Researcher: This site on a YqcC-like domain-containing protein from Saccharospirillum mixes greasy side chains with exposed loop backbone and charged groups, so a binder must bury the first without stranding the rest.

The target is: MAQIATLLDNLEAELRRLNLWSDVPPSTEALASTAPFAVDTLSLPQWLQWIYIQRLRALLDAGKPLPNGALVKPYADQYFDQQNDLPAHQLLHIIDRIDGELGRPDQHQ

The starting 94-residue minibinder is: SFYLAFAYAFFVFFMLDLYDYYNENNDDLYEYFVNLSSEDEEILIELFSEYFEKYGENGTYEDAVELLEEIAEKLGMSDEDLDKLIEFARYKYQ

Predicted structure:
């Protein structure tokens, strides 16, 4: 749990270093209105910044269970493979570490 | 494997979005999904993967309701919990 908080700090720092962190939030509709299966209103970096990091921090602060058994790394690999000239290796490593901390041991290995 | 990778990421989005929607209403539907067995989680991931393979970004509200009904059937969810999922879907599609 404490390692998740550090990893989220590192994820934020790496998004900032890559110029993927934005001071301008998505619209209230984009943040609230992703149809459960329509994922086209936020890019992966926006989702990481405005949903993933913030919600995981809120869950930690509330003492609630964190998401279990779900993986972001495989999708992130595919997303960043399509991004020319973006050196995402460290970003992807941090995402992989978070997946490892959230997942069950037998689901990751 | 492309739709499977997306389905795993989508499951994280799904759970976090449920948490955001239902935390104010004192419902623990988020905790239901977080506490799924590995077998039930695999069922859910496969259903998401099949949905996105068929519809991509183009699913309608009715397509989503159909998926939610299948999820509820396969996971043995109560009618009350299915109604909550459908309410959530209606909120997101409004």
């Amino acid at each position: 749990m404490a390692q998740i908080a550090t990893l989220l700090d590192n994820l934020e720092a790496e998004l900032r270093r890559l110029n993927l962190w934005s001071d301008v939030p998505p619209s209230t509709e984009a943040l609230a209105s992703t149809a459960p299966f329509a994922v086209d209103t936020l890019s992966l970096p926006q989702w990481l910044q405005w949903i993933y990091i913030q919600r995981l921090r809120a869950l930690l602060d509330a003492g609630k269970p964190l998401p279990n058994g779900a993986l972001v790394k495989p999708y992130a690999d595919q997303y960043f493979d399509q991004q020319n000239d973006l050196p995402a290796h460290q970003l992807l490593h941090i995402i992989d570490r978070i997946d490892g901390e959230l997942g069950r041991p037998d689901q990751h290995q | 494997s492309f739709y499977l990778a997306f389905a795993y990421a989508f499951f994280v989005f799904f759970m976090l979005d449920l948490y955001d929607y239902y935390n104010e209403n004192n419902d623990d539907l988020y905790e239901y999904f977080v506490n799924l067995s590995s077998e039930d989680e695999e069922i859910l991931i496969e259903l998401f993967s099949e949905y996105f393979e068929k519809y991509g970004e183009n699913g309608t509200y009715e397509d989503a309701v159909e998926l939610l009904e299948e999820i509820a059937e396969k996971l043995g969810m109560s009618d009350e919990d299915l109604d909550k999922l459908i309410e959530f879907a209606r909120y997101k599609y409004q």

Modeller: Its first helix forms most of the interface. All structures and outcomes here are computed, with nothing measured. Each trial changes the parent sequence, meaning the best binder so far.

Researcher: Which direction does binding move with isoleucine in place of Tyr8 and phenylalanine in place of Leu16?

Modeller: Sharply downward, by prediction. In the parent, Tyr8 rests on target Leu71, and Leu16 on target Tyr52, Arg55 and Pro67. The variant cannot be placed reliably, so its contacts offer no explanation.

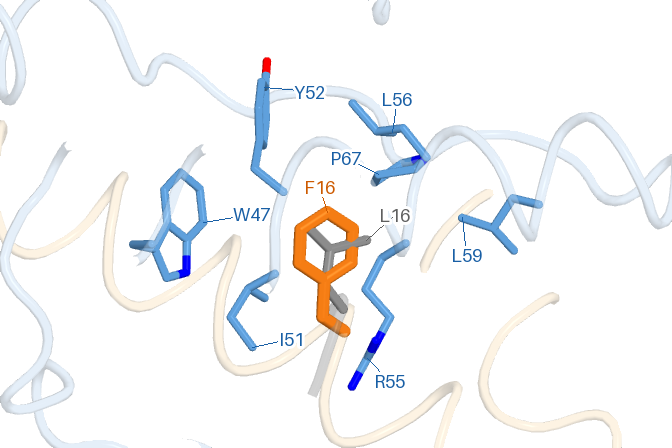
Phenylalanine in place of Leu16 near target Tyr52, Arg55 and Pro67, with the old side chain gray, the new orange and the target blue. Dashes in these pictures mark polar contacts in a single prediction; some don't hold up in repeat predictions, and the text doesn't count them.

Researcher: Is binding diminished with tryptophan in place of Phe11 and glutamate in place of Phe13?

Modeller: No, predicted binding is enhanced, and both carry forward. Phe13 simply leans on target Trp47; Glu13 also hydrogen-bonds to it and to the target's Phe37 backbone. Position 11 stays peripheral, suggesting those bonds help, although the binder also shifts.

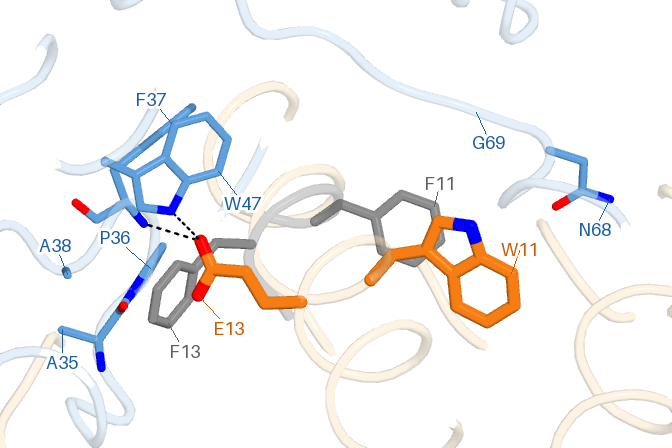
Glutamate in place of Phe13 and tryptophan in place of Phe11, with target Phe37, Trp47 and Asn68.

Researcher: Tell me whether glutamate in place of Asp17 and aspartate in place of Tyr30 leave binding better or worse.

Modeller: Far worse, as modelled. Asp17 pairs with target Arg55, while Tyr30 covers target Leu59 and Pro65, hydrogen-bonding to the latter's backbone. Losing that ring may be costly, but the variant has no dependable pose.

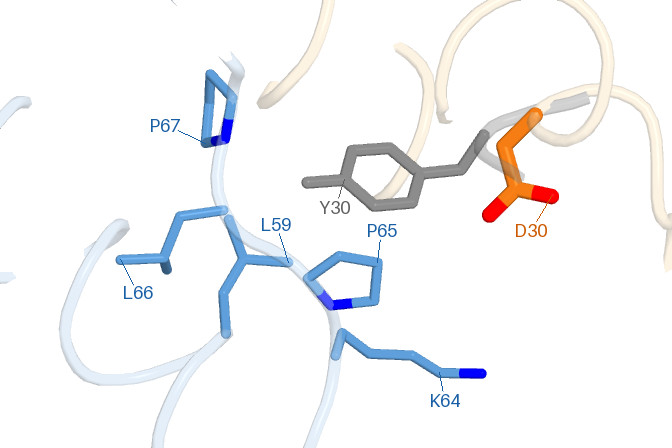
Aspartate in place of Tyr30, overlaid on the parent's pose beside target Leu59 and Pro65.

Researcher: Say we put glutamate in place of Tyr8, glutamine in place of Glu13 and methionine in place of Lys92. Gain, loss or no real change?

Modeller: A predicted loss. Glu8 bonds to the target's Leu71 backbone but covers less surface than tyrosine. Gln13 keeps the bond to target Trp47 and drops the one to Phe37. Position 92 remains marginal.

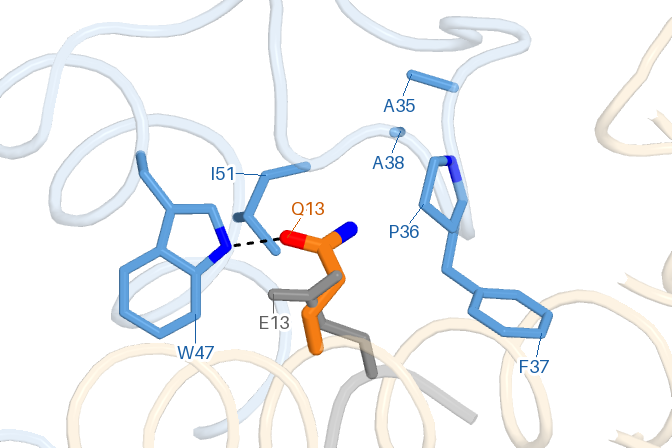
Glutamine in place of Glu13, near target Phe37 and Trp47.

Researcher: Which way does binding move with tryptophan in place of both Val12 and Glu31?

Modeller: Downward, in the prediction. Trp12 adds target Trp47 and Leu56 to valine's contacts, and Trp31 settles on target Pro65 as binder Tyr30 loses its packing there. The bulk may disturb the existing fit.

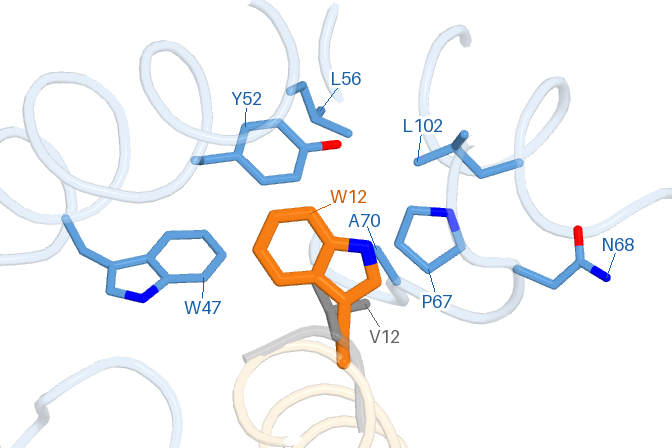
Tryptophan in place of Val12, among target Trp47, Tyr52 and Leu56.

Researcher: Is binding diminished with tyrosine in place of Phe10 and threonine in place of Glu57?

Modeller: No, it is computed to improve, and both join the parent sequence. Tyr10 rests on target Pro36, which phenylalanine only grazes. Thr57 meets target Ala35 and removes a negative charge beside target Asp40, plausibly easing repulsion.

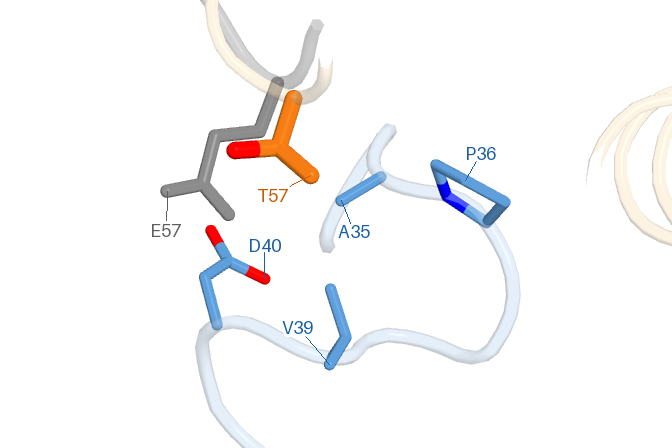
Threonine in place of Glu57, near target Ala35 and Asp40.

Researcher: Better or worse with tyrosine in place of Phe6, phenylalanine in place of Tyr10 and histidine in place of Lys92?

Modeller: Much worse, by prediction. The binder shifts, and position 6 keeps target Tyr75 but loses Pro36 and Phe37, although Phe10 touches both. His92 loosens from target Thr34. No single change can be blamed.

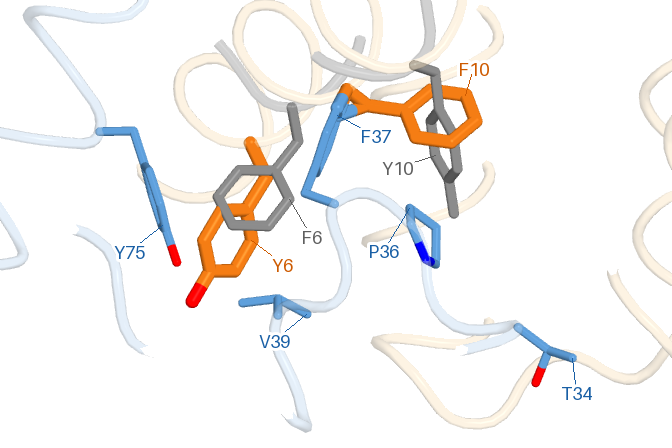
Tyrosine in place of Phe6 and phenylalanine in place of Tyr10, with target Pro36, Phe37 and Tyr75.

Researcher: Say we put valine in place of Glu13 and phenylalanine in place of Leu16. Gain or loss?

Modeller: A large predicted loss. Valine still touches target Trp47 but cannot make glutamate's hydrogen bonds. Phe16 reaches more of the target than leucine, including Tyr52 and Leu59, so extra hydrophobic contact apparently does not compensate.

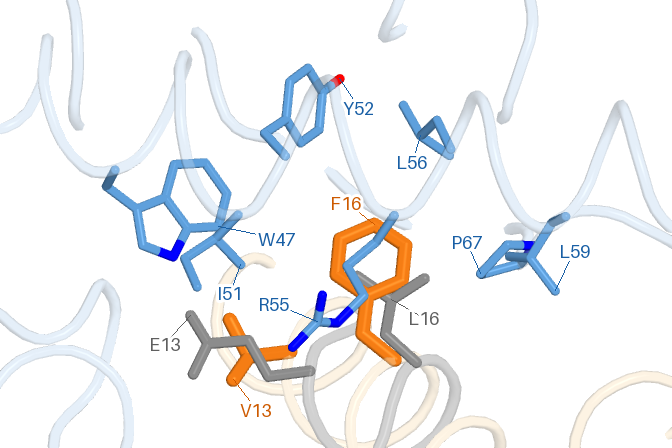
Phenylalanine in place of Leu16 and valine in place of Glu13, with target Trp47, Tyr52 and Arg55.

Researcher: Where does binding go with glutamine in place of Glu31 and methionine in place of Val34?

Modeller: Steeply downward, as modelled. Position 31 stays marginal, while Met34 trades target Pro65 for Leu66 and Pro67, keeping its backbone bond to target Asn68. These modest differences do not explain the drop.

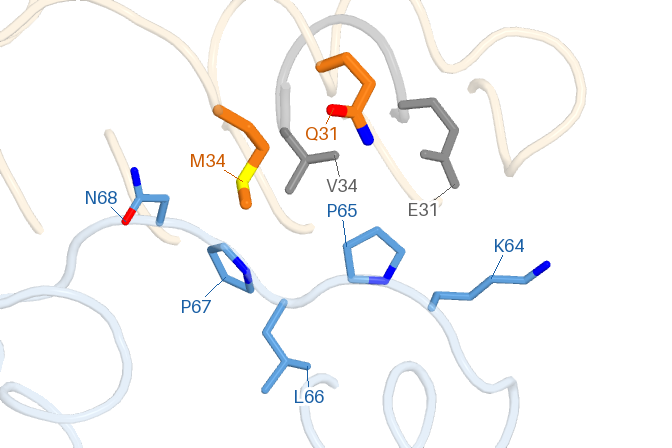
Methionine in place of Val34 and glutamine in place of Glu31, along target Lys64 to Asn68.

Researcher: Is binding diminished with glutamate in place of Asp17 and aspartate in place of Glu31?

Modeller: Yes, greatly, in the prediction. Glu17 retains the salt bridge to target Arg55, and Asp31 gains one to target Lys64. Binder Leu4, Tyr8 and Ala9 lose contacts, which may outweigh the new pairing.

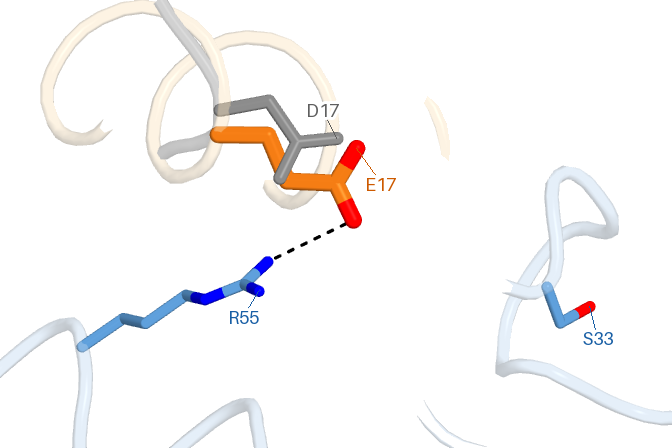
Glutamate in place of Asp17, with target Ser33 and Arg55.

Researcher: Tell me whether leucine in place of Phe6, isoleucine in place of Ala9 and alanine in place of Glu41 leave binding better or worse.

Modeller: Worse, as computed. Positions 6 and 9 both leave target Pro36 and Phe37, and Ala41 loses target Asn68. The larger Ile9 reaches target Trp47 and Val72, perhaps nudging the helix aside.

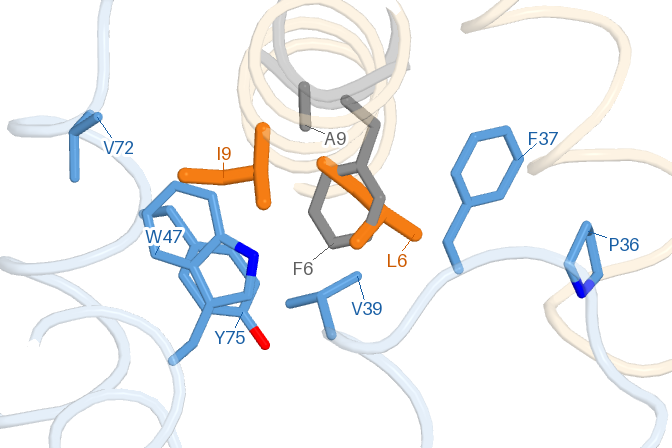
Isoleucine in place of Ala9 and leucine in place of Phe6, with target Phe37, Trp47 and Tyr75.

Researcher: Suppose we put histidine in place of Asp17 and phenylalanine in place of Tyr93. Gain or loss?

Modeller: A heavy predicted loss. Histidine removes the charge that pairs with target Arg55, and the ring beside target Thr34 loses its hydroxyl. Without a trustworthy pose, the cause stays uncertain.

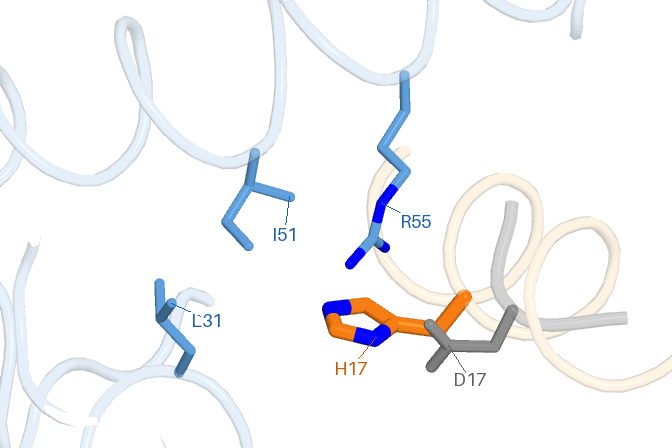
Histidine in place of Asp17, near target Ile51 and Arg55.

Researcher: Which direction does binding move with isoleucine in place of Phe6 and histidine in place of Val12?

Modeller: Far downward, by prediction. Ile6 keeps target Pro36 and Phe37 but loses Tyr75. His12 touches target Pro67 as well as Ala70, though a polar ring may suit these greasy surroundings poorly.

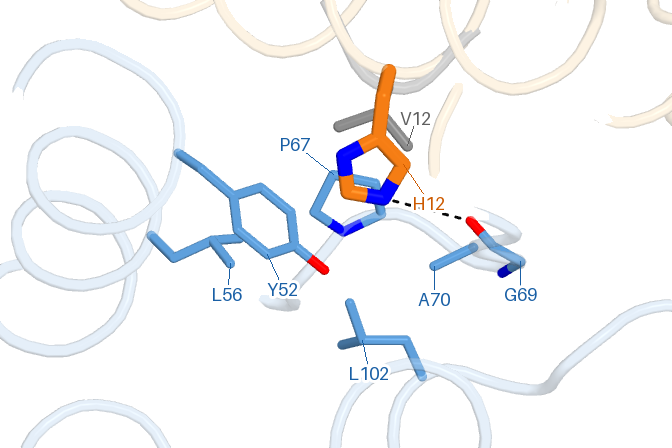
Histidine in place of Val12, among target Tyr52, Pro67 and Ala70.

Researcher: Is binding diminished with glutamine in place of Met15, glutamate in place of Asp20 and arginine in place of Glu41?

Modeller: No, predicted binding is greatly enhanced, and all three are kept. Gln15 preserves the contact with target Pro67 and adds a hydrogen bond to the target's Asn68 backbone. Glu20 lies against target Arg55 while keeping the salt bridge, and position 41 moves from target Asn68 to Gly69.

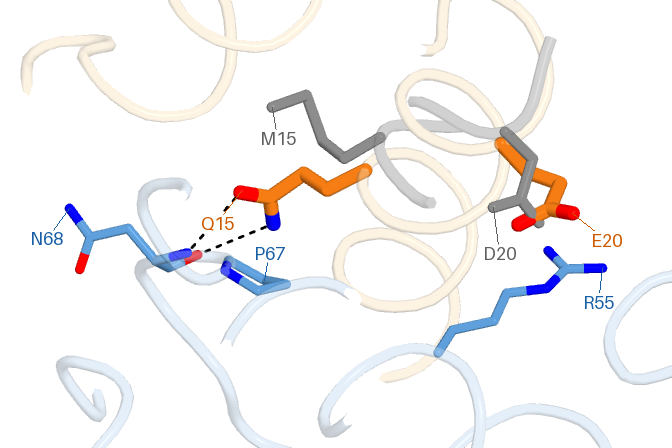
Glutamine in place of Met15 and glutamate in place of Asp20, with target Arg55, Pro67 and Asn68.

Researcher: Better or worse with aspartate in place of Glu20 and asparagine in place of Arg41?

Modeller: Neither; modelled binding looks about equal, so the parent sequence stands. Asp20 still pairs with target Arg55, and Asn41 stays on target Gly69, adding a bond to its backbone. This hints that Gln15 matters in the preceding gain.

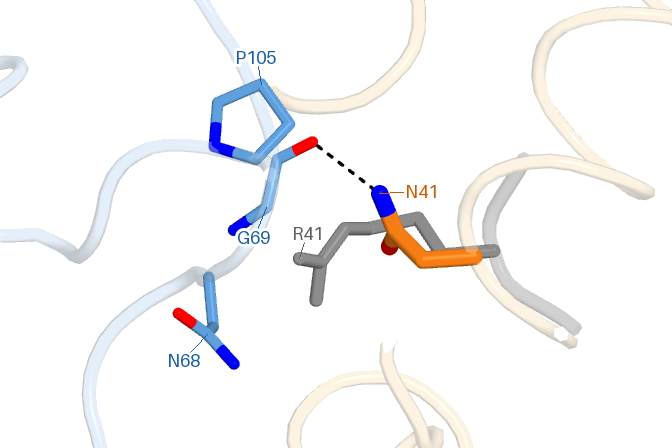
Asparagine in place of Arg41, near target Asn68 and Gly69.

Researcher: Say we put phenylalanine in place of Tyr10, aspartate in place of Glu20 and methionine in place of Lys92. Gain or loss?

Modeller: A predicted loss. Phe10 keeps target Pro36 and Phe37, but here Asp20 lacks the salt bridge to target Arg55, and Met92 only brushes target Thr34. Any of the three could contribute.

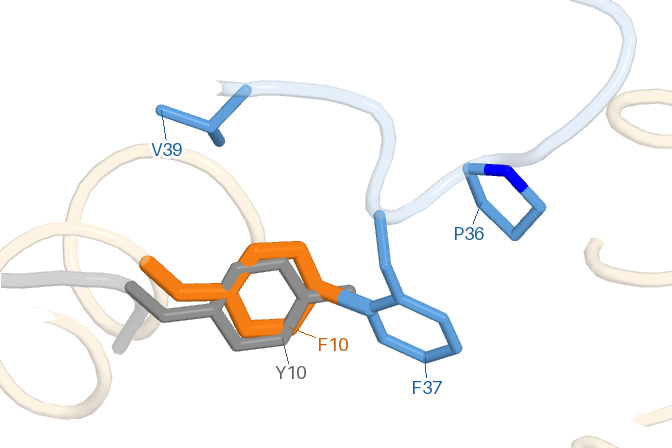
Phenylalanine in place of Tyr10, beside target Pro36 and Phe37.

Researcher: Which way does binding move with methionine in place of both Phe6 and Arg41, and asparagine in place of Asp17?

Modeller: Downward, as computed. Met6 loses target Phe37 and Tyr75, and neutral Asn17 reduces the salt bridge with target Arg55 to a hydrogen bond. Met41 still touches target Gly69.

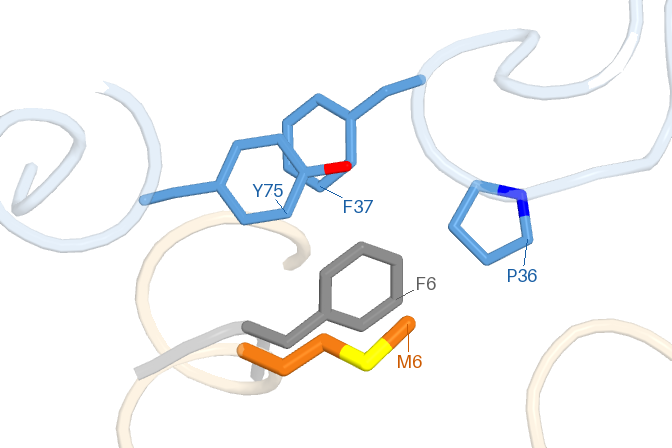
Methionine in place of Phe6, with target Pro36, Phe37 and Tyr75.

Researcher: Is binding diminished with aspartate in place of Gln15 and methionine in place of Glu42?

Modeller: Yes, predicted binding falls steeply. Asp15 keeps target Pro67 but loses the bond to the target's Asn68 backbone, plausibly because it is shorter and lacks an amide donor. Position 42 has little contact either way.

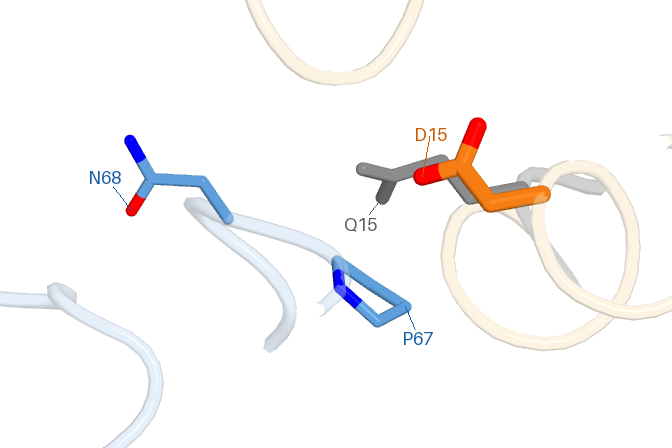
Aspartate in place of Gln15, beside target Pro67 and Asn68.

Researcher: Which design is best overall?

Modeller: The one with Tyr10, Trp11, Glu13, Gln15, Glu20, Arg41 and Thr57. It is predicted to bind far better than the start, with a confidently modelled interface.

Its sequence is: SFYLAFAYAYWVEFQLDLYEYYNENNDDLYEYFVNLSSEDREILIELFSEYFEKYGTNGTYEDAVELLEEIAEKLGMSDEDLDKLIEFARYKYQ

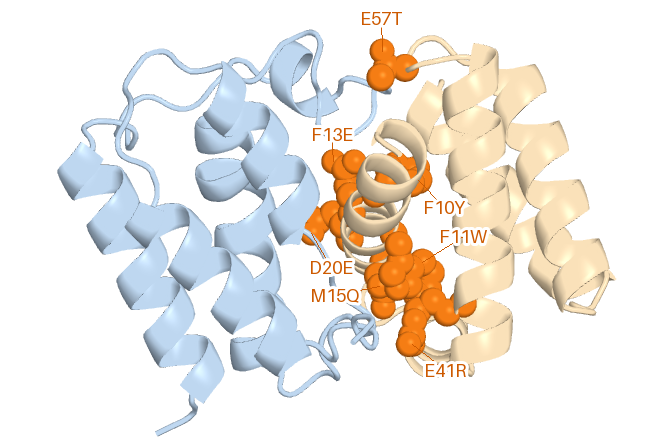
The final complex, with the target pale blue, the binder pale orange and the changed side chains as orange spheres.

Researcher: What does this target want from a binder?

Modeller: Since the changes come in groups, each preference is an inference. The predictions favor aromatic binder residues: Phe6 spanning target Pro36, Phe37 and Tyr75, Tyr10 alongside, Tyr8 on target Leu71, and Tyr30 on target Leu59 and Pro65. Among these, they favor modest aliphatic side chains at binder positions 9, 12 and 16.

They also favor well-placed polar groups: Glu13 bonding to target Trp47 and the Phe37 backbone, Gln15 reaching the target's Asn68 backbone, and Asp17 plus an acid at position 20 pairing with target Arg55. They disfavor enlarging those aliphatic residues, replacing Phe6 or Asp17 even with close relatives, and putting an acid beside target Asp40.